Antibody variants against a DUF2007 domain-containing protein

The target is a DUF2007 domain-containing protein from Flavobacterium: MGMMKVFSGGETLALTLQTKLEEAGVDTIVKNNVQTAKVSGAGAKGLAVEVFINEAYFAKANPVIEAFRMSLG

The starting antibody Fv, with heavy (HC) and light (LC) chains each numbered sequentially: VH: QVQLVQSGAEVKKPGSSVKVSCKASGYTSDYSGISWVRQAPGQGLEYLGIIVPLFNKVNYNEKFKGRVTITADKSTSTAYMELSSLRSEDTAVYYCAREAFGYSGGGMSIDVWGQGTMVTVSS VL: DVVMTQSPLSLPVTLGQPASISCRSSQSLVGYFGVILLYWFQQRPGQSPRRLIYKASNRDSGVPDRFSGSGSGTDFTLKISRVEAEDVGVYYCMQQLKLPITFGQGTKLEIK

Predicted complex (target, then binder):
């Protein structure tokens, strides 16, 4: 049972997606690579906030993910 | 199961605006959006934009940005498309269409179309 | 914008014979999770468009099995194994991998 990445990008968008996925009953893991680099003193340039879900829940998550992608522009 | 019913045909003068309504009836989902597409006489299909209620967002085709405004009234299950600064080239049938999300609805795709609203721009 | 190019634009066919419509995209339509975001619509004379095929090869509910879609990447085909009189109309391919959604020019199918 694997984790799958469903988003990589800015923190605001990542948290927005996470919120809607969790409201739909899909647990998420967020890797905030920007925050991790900032705390460690490494540069954050080019880093992203990533959102992961358990792939077993893809069918439940997919309507949210598709709506999210259509909302981005 | 879902039906989209649009407002009636309109005749407009250049420089004016038109607002087309699209009422959804039957089952609707929080995961649906409403897209707007137009078709000039004898021509193909052209996308205008989409309203995505789940994220409270509208995404516009950049070609029409600044002239098109897409809104929705959730209490009446009605979406609206307004096109301003009308020109003769805007003469077309304007369609609303449901954007279904998720595999069970056929996936991310336009699946149900309204009957169309003819907008004629002439002096 | 992703350019969708259909051929032929006019397709006269004898009743009962096969028909094939090509659609080519200016970039790959393979999206997240390997899903192909290519769709086919039929517009009968005087009617709104109707979805026939979603995600390149899946027939919509109520679409006769004489319709099939195939292809991947940038090259896609809609086939009708035996054309019937009710199949007259204009066929459009559509992509929605990238916004704005774009359509092919349309292929007008006629009975000759």
């Amino acid at each position: 049972m694997g984790m799958m990445k469903v988003f990589s990008g800015g923190e605001t968008l990542a948290l927005t997606l996470q919120t809607k996925l969790e409201e739909a009953g899909v647990d998420t893991i967020v890797k905030n690579n920007v925050q991790t680099a900032k705390v460690s003193g490494a540069g954050a340039k080019g880093l992203a906030v990533e959102v992961f879900i358990n792939e077993a829940y893809f069918a439940k998550a997919n309507p949210v993910i598709e709506a999210f992608r259509m909302s981005l522009g | 199961q879902v039906q989209l019913v649009q407002s009636g045909a309109e005749v407009k003068k250049p420089g004016s605006s038109v607002k087309v309504s699209c009422k959804a009836s039957g089952y609707t989902s929080d995961y649906s959006g409403i897209s707007w597409v137009r078709q000039a006489p004898g021509q193909g299909l052209e996308y205008l934009g989409i309203i995505v209620p789940l994220f409270n967002k509208v995404n516009y085709n950049e070609k029409f940005k600044g002239r098109v405004t897409i809104t929705a009234d959730k209490s009446t299950s009605t979406a609206y498309m307004e096109l301003s600064s009308l020109r003769s080239e805007d003469t077309a049938v304007y369609y609303c269409a449901r954007e279904a999300f998720g595999y069970s609805g056929g996936g991310m795709s336009i699946d149900v179309w309204g009957q169309g609203t003819m907008v004629t721009v002439s002096s | 914008d992703v350019v969708m190019t259909q051929s032929p634009l006019s397709l006269p066919v004898t009743l009962g014979q096969p028909a094939s419509i090509s659609c080519r995209s200016s970039q790959s339509l393979v999206g997240y999770f390997g899903v192909i975001l290519l769709y086919w619509f039929q517009q009968r004379p005087g009617q709104s468009p109707r979805r026939l095929i979603y995600k390149a090869s899946n027939r919509d509910s109520g679409v006769p099995d004489r319709f099939s879609g195939s292809g991947s990447g940038t090259d896609f085909t809609l086939k009708i194994s035996r054309v019937e009189a009710e199949d007259v109309g204009v066929y459009y391919c559509m992509q929605q991998l990238k916004l704005p959604i774009t359509f092919g020019q349309g292929t007008k199918l006629e009975i000759k």

Every structure and binding outcome here is a computed prediction, not a measurement.

LC Leu97, in CDR-L3, has no lasting contact with the target. Is the LC L97I variant predicted to bind more strongly? No, it appears comparable, and the starting design remains the template, the best design so far. Isoleucine makes no lasting contact either, which probably explains the tolerance.

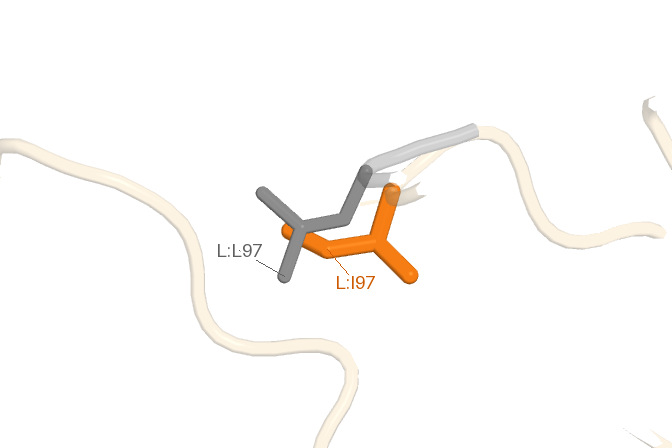
LC L97I, with the old side chain gray and the new one orange; target residues, blue in other close-ups, are too distant to appear. Throughout, dashed lines are the polar contacts of just the one model drawn; the description keeps to bonds found in a majority of the models.

Consider LC Q96S, at a CDR-L3 glutamine that grazes target Met70. Does it raise, lower, or preserve predicted binding? It raises it, and the variant becomes the template. Serine also only grazes Met70, but LC Ile101 now rests against that methionine, perhaps given room by the smaller side chain.

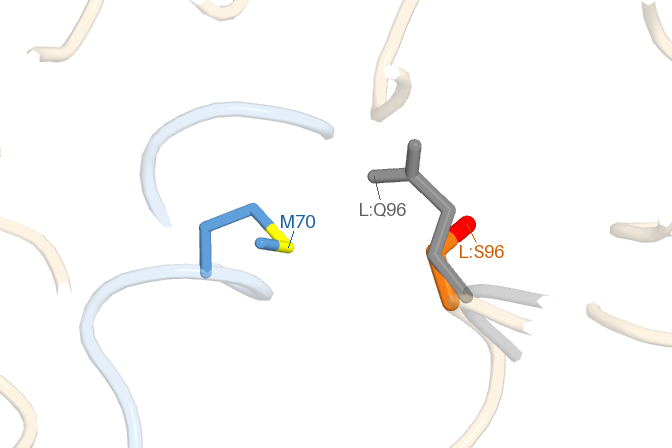
LC Q96S beside target Met70.

HC Val52, in CDR-H2, lies against the target's helical Ala67, Met70 and Ser71. Does modeled binding survive HC V52M intact? No, it weakens, and the template stays. Methionine loses Ala67, and despite new contacts elsewhere, HC Ile50 and Leu54 lose hydrophobic packing. The longer side chain may crowd its neighbors.

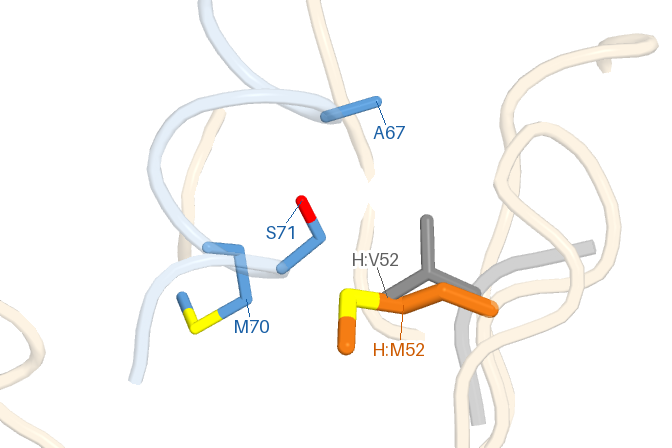
HC V52M with target Ala67, Met70 and Ser71.

HC Lys57 in CDR-H2 touches target Ser71, while HC Gly107 in CDR-H3 brushes target Glu66. Does pairing HC K57Q with G107R reduce predicted affinity? Yes, sharply, so neither is kept. The variant cannot be placed reliably on the target, leaving the cause unclear.

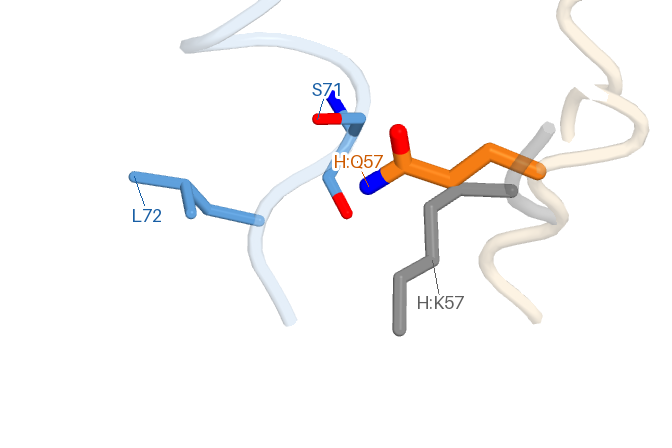
HC K57Q laid onto the template's pose, near target Ser71 and Leu72.

HC Ala100, in CDR-H3, scarcely reaches target Glu66. Is the HC A100E variant predicted to bind more strongly? Yes, and it becomes the template. The glutamate is just as marginal a contact, so the interface offers no evident explanation.

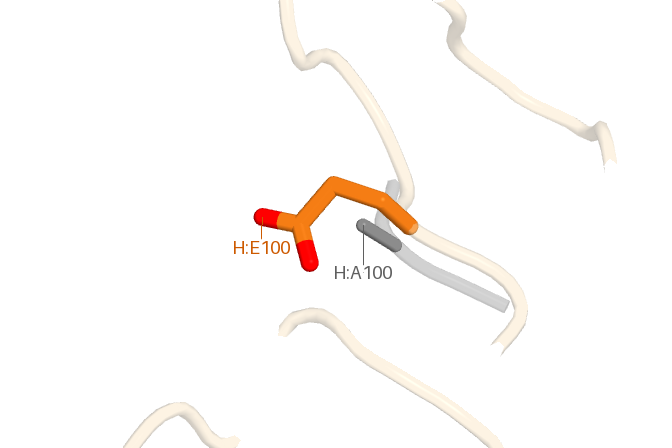
HC A100E, with no target residue close enough to draw.

Consider HC N59R with LC L99R. HC Asn59 in CDR-H2 hydrogen-bonds to the backbone of target Leu72, and LC Leu99 in CDR-L3 leans on target Met70. Does the pair raise, lower, or preserve predicted binding? It lowers it greatly and is dropped. No dependable bound structure emerges. Either bulky, charged arginine could disrupt the contact it inherits.

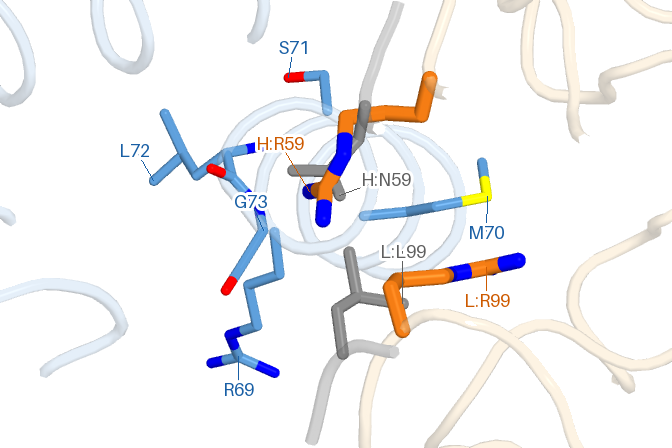
HC N59R and LC L99R with target Arg69 through Gly73.

Does modeled binding survive HC N59E intact, when only the asparagine bonded to target Leu72 changes? No, it weakens severely, and Asn59 stays. The binding geometry is uncertain, but a neutral amide can donate a hydrogen bond to backbone where a carboxylate cannot, and it avoids burying a charge.

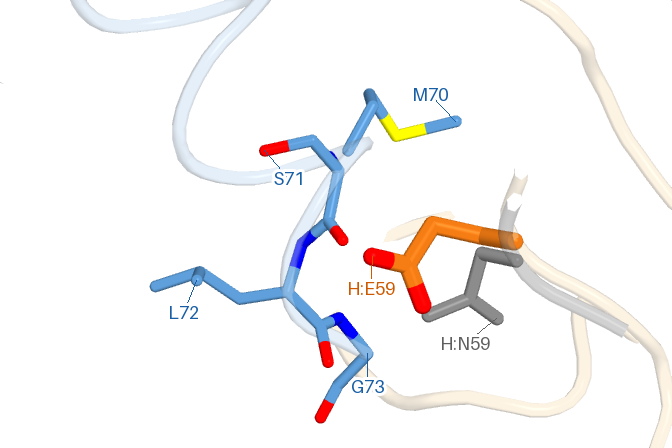
HC N59E laid onto the template's pose, near target Met70 through Gly73.

LC Tyr32, in CDR-L1, rests on target Arg69. Does LC Y32Q reduce predicted affinity? No, it seems steady, and the template is unchanged. Glutamine hydrogen-bonds to Arg69 and the backbone of target Lys5, while LC Phe33 reaches target Ile65. These gains plausibly offset the lost aromatic packing.

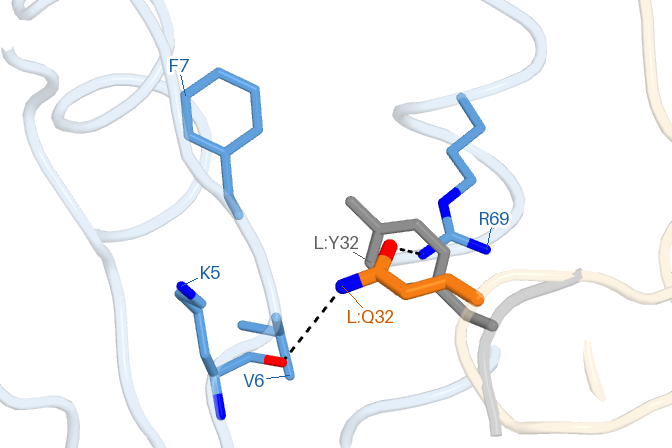
LC Y32Q with target Lys5, Val6, Phe7 and Arg69.

HC Phe55 in CDR-H2 nestles among target Thr16, Lys20, Ala67, Phe68 and Ser71. HC Phe101 in CDR-H3 covers target Pro63, Glu66, Ala67 and Met70. Is a variant with HC F55V and F101N predicted to bind more strongly? No, it appears far weaker and is set aside. Its position on the target is unresolved. Removing both rings probably sacrifices much nonpolar packing, though this trial cannot apportion the loss.

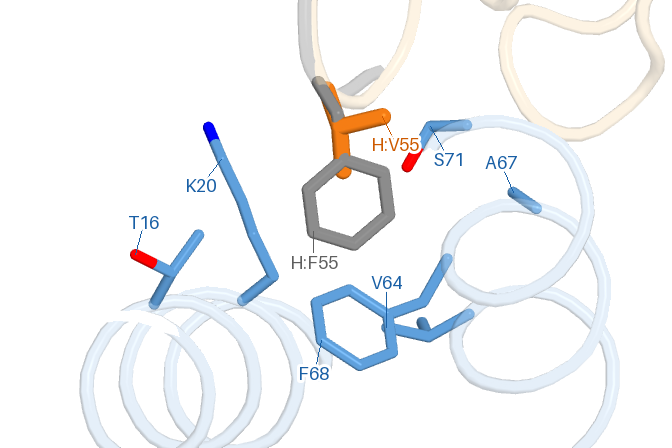
HC F55V laid onto the template's pose, among target Thr16, Lys20, Val64, Ala67, Phe68 and Ser71.

Consider HC E99F with LC G31Y. HC Glu99 in CDR-H3 skims target Met70, and LC Gly31 in CDR-L1 has no consistent target partner. Do the replacements raise, lower, or preserve predicted binding? They raise it, and both enter the template. HC Phe99 presses against Met70, a suitable nonpolar partner for a ring. LC Tyr31 hydrogen-bonds to target Asn62 and lies along Glu66 and Arg69, while LC Tyr32 trades Arg69 for target Met4 and the Lys5 backbone. HC Leu54 also gains a backbone hydrogen bond to target Lys20. Either replacement, or both, may supply the benefit.

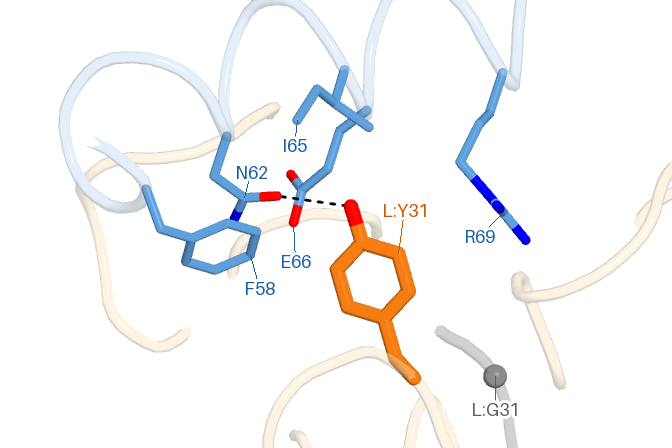
LC G31Y with target Phe58, Asn62, Ile65, Glu66 and Arg69.

HC Tyr31 in CDR-H1 touches target Pro63, and HC Phe55 occupies its site between target helices, which now includes Val64. Does combining HC Y31R and F55W reduce predicted affinity? Yes, steeply, and the template stands. Arginine retains Pro63, and tryptophan adds target Leu17 and a hydrogen bond to the Val64 backbone. However, HC Val52 leaves target Met70, and HC Leu54 and Gly102 lose their backbone hydrogen bonds. The larger ring may shift the loops, though the arginine could also contribute.

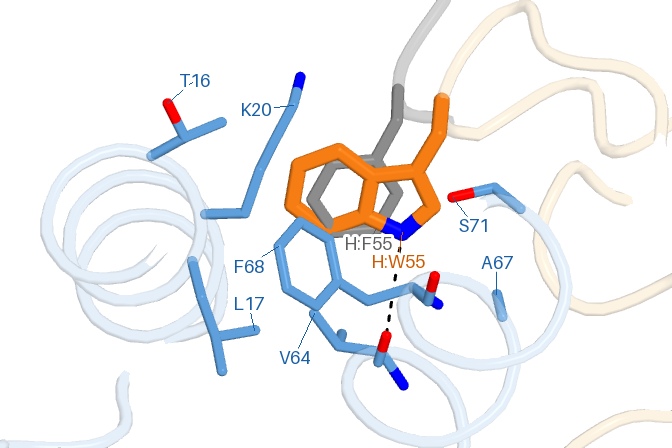
HC F55W among target Thr16, Leu17, Lys20, Val64, Ala67, Phe68 and Ser71.

In the current template, HC Val52 still meets target Ala67, Met70 and Ser71. Is HC V52M predicted to strengthen binding in this setting? No, it appears to weaken it greatly, so valine stays. Methionine keeps those partners, but HC Ile50 loses Met70, and HC Leu54 loses Ala67 and its bond to target Lys20. Again the cost seems to fall on the neighbors.

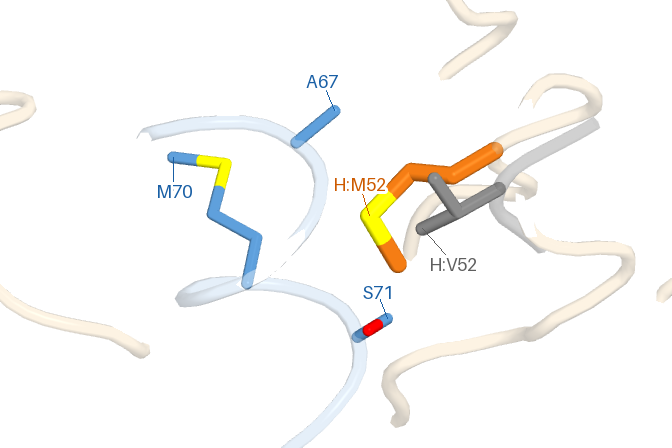
HC V52M beside target Ala67, Met70 and Ser71.

Consider HC F55L with V58T, both in CDR-H2. HC Phe55 bridges target helices, whereas HC Val58 only brushes target Gly73. Does the pair raise, lower, or preserve predicted binding? It lowers it drastically, and neither is retained. Threonine stays peripheral, leucine holds only target Phe68 and Ser71, and the backbone bonds from HC Leu54 and Gly102 disappear. An underfilled site is a likely cause, but the threonine may share responsibility.

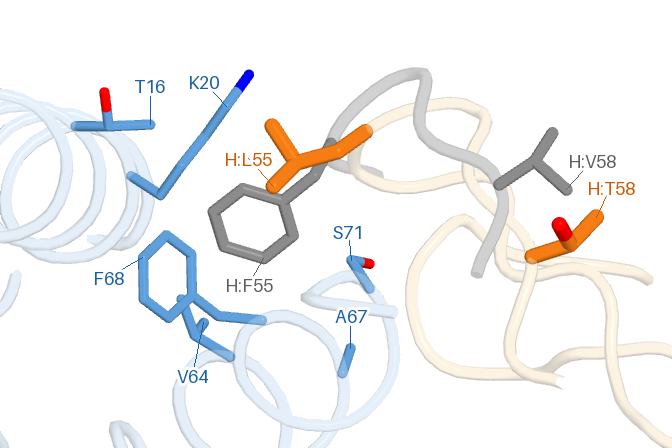
HC F55L and V58T with target Thr16, Lys20, Val64, Ala67, Phe68 and Ser71.

Does modeled binding survive HC V58L intact, at the valine that brushes target Gly73? No, it weakens, and the template holds. Leucine grazes target Ser71 instead, and HC Phe55 loses its contact with that serine. Extra bulk at the rim may disturb the packing further in.

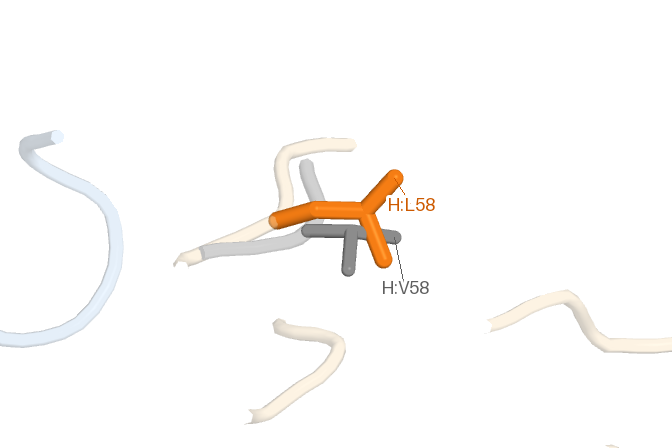
HC V58L, with no target residue near enough to show.

HC Phe101 spans target Pro63, Glu66, Ala67 and Met70. Does HC F101K reduce predicted affinity? Yes, by a wide margin, so phenylalanine remains. Lysine keeps only Pro63 and forms no salt bridge with Glu66, while HC Val52 comes away from the helix. A flexible, charged chain seems a poor substitute for a broad nonpolar ring.

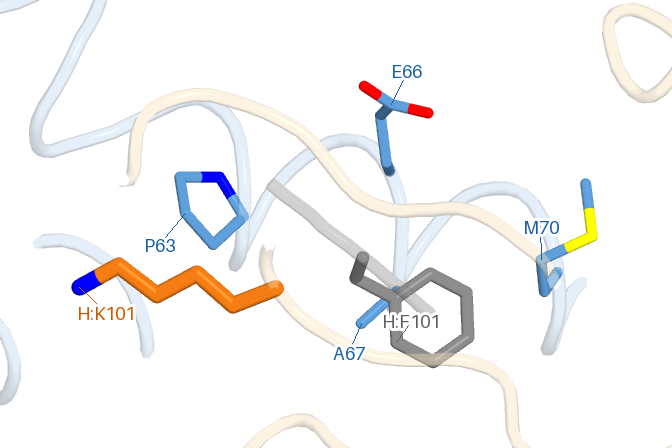
HC F101K with target Pro63, Glu66, Ala67 and Met70.

HC Lys57 touches target Ser71, and the backbone of HC Gly102 in CDR-H3 hydrogen-bonds to target Glu66. Is a variant with HC K57I and G102A predicted to bind more strongly? No, it appears much weaker and is not adopted. Isoleucine spreads over target Ala67, Met70 and Ser71, but HC Val52 loses Ala67 and Ser71, and HC Ala102 lacks glycine's bond. Isoleucine may displace its neighbor, or the added methyl may reshape CDR-H3.

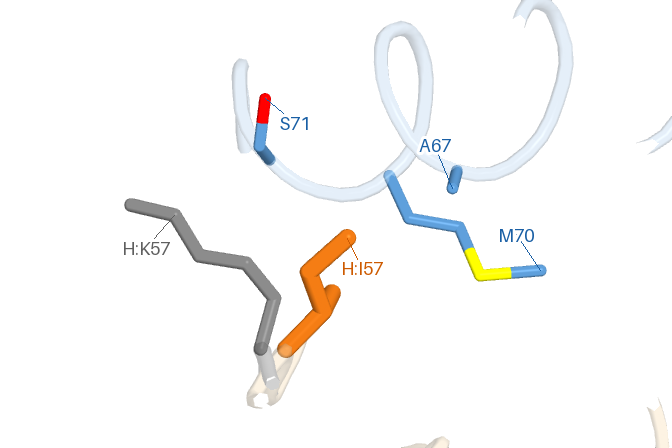
HC K57I with target Ala67, Met70 and Ser71, the template laid onto the variant's pose.

The best design overall carries HC E99F and A100E with LC G31Y and Q96S. It has a confidently modeled interface and is predicted to bind far more strongly than the start: VH: QVQLVQSGAEVKKPGSSVKVSCKASGYTSDYSGISWVRQAPGQGLEYLGIIVPLFNKVNYNEKFKGRVTITADKSTSTAYMELSSLRSEDTAVYYCARFEFGYSGGGMSIDVWGQGTMVTVSS VL: DVVMTQSPLSLPVTLGQPASISCRSSQSLVYYFGVILLYWFQQRPGQSPRRLIYKASNRDSGVPDRFSGSGSGTDFTLKISRVEAEDVGVYYCMQSLKLPITFGQGTKLEIK

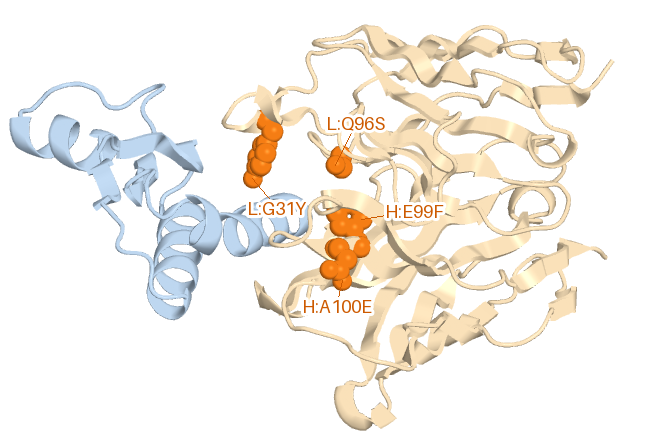
The whole complex, with the target pale blue, the binder pale orange and side chains that differ from the start as orange spheres.

The predictions favor a binder that covers the target helix from Asn62 to Ser71 with closely fitted nonpolar side chains. HC Ile50, Val52, Phe99, Phe101 and Met108 join LC Leu99 and Ile101 around target Met70. Phenylalanine is preferred at HC 101 and probably at HC 55, although the latter changes only in paired replacements. Compact valines suit HC 52 and 58, and serine suits LC 96. HC Phe99 and LC Tyr31 are favored together, and HC Glu100 helps for unclear reasons.

The favored polar contacts link HC Asn59 to the target Leu72 backbone, and the HC Leu54 and Gly102 backbones to target Lys20 and Glu66, respectively. LC 32 tolerates glutamine, and LC 97 isoleucine. The predictions argue against charge at HC 59 or 101, longer side chains at HC 52 or 58, and new contacts that come at the expense of neighboring packing.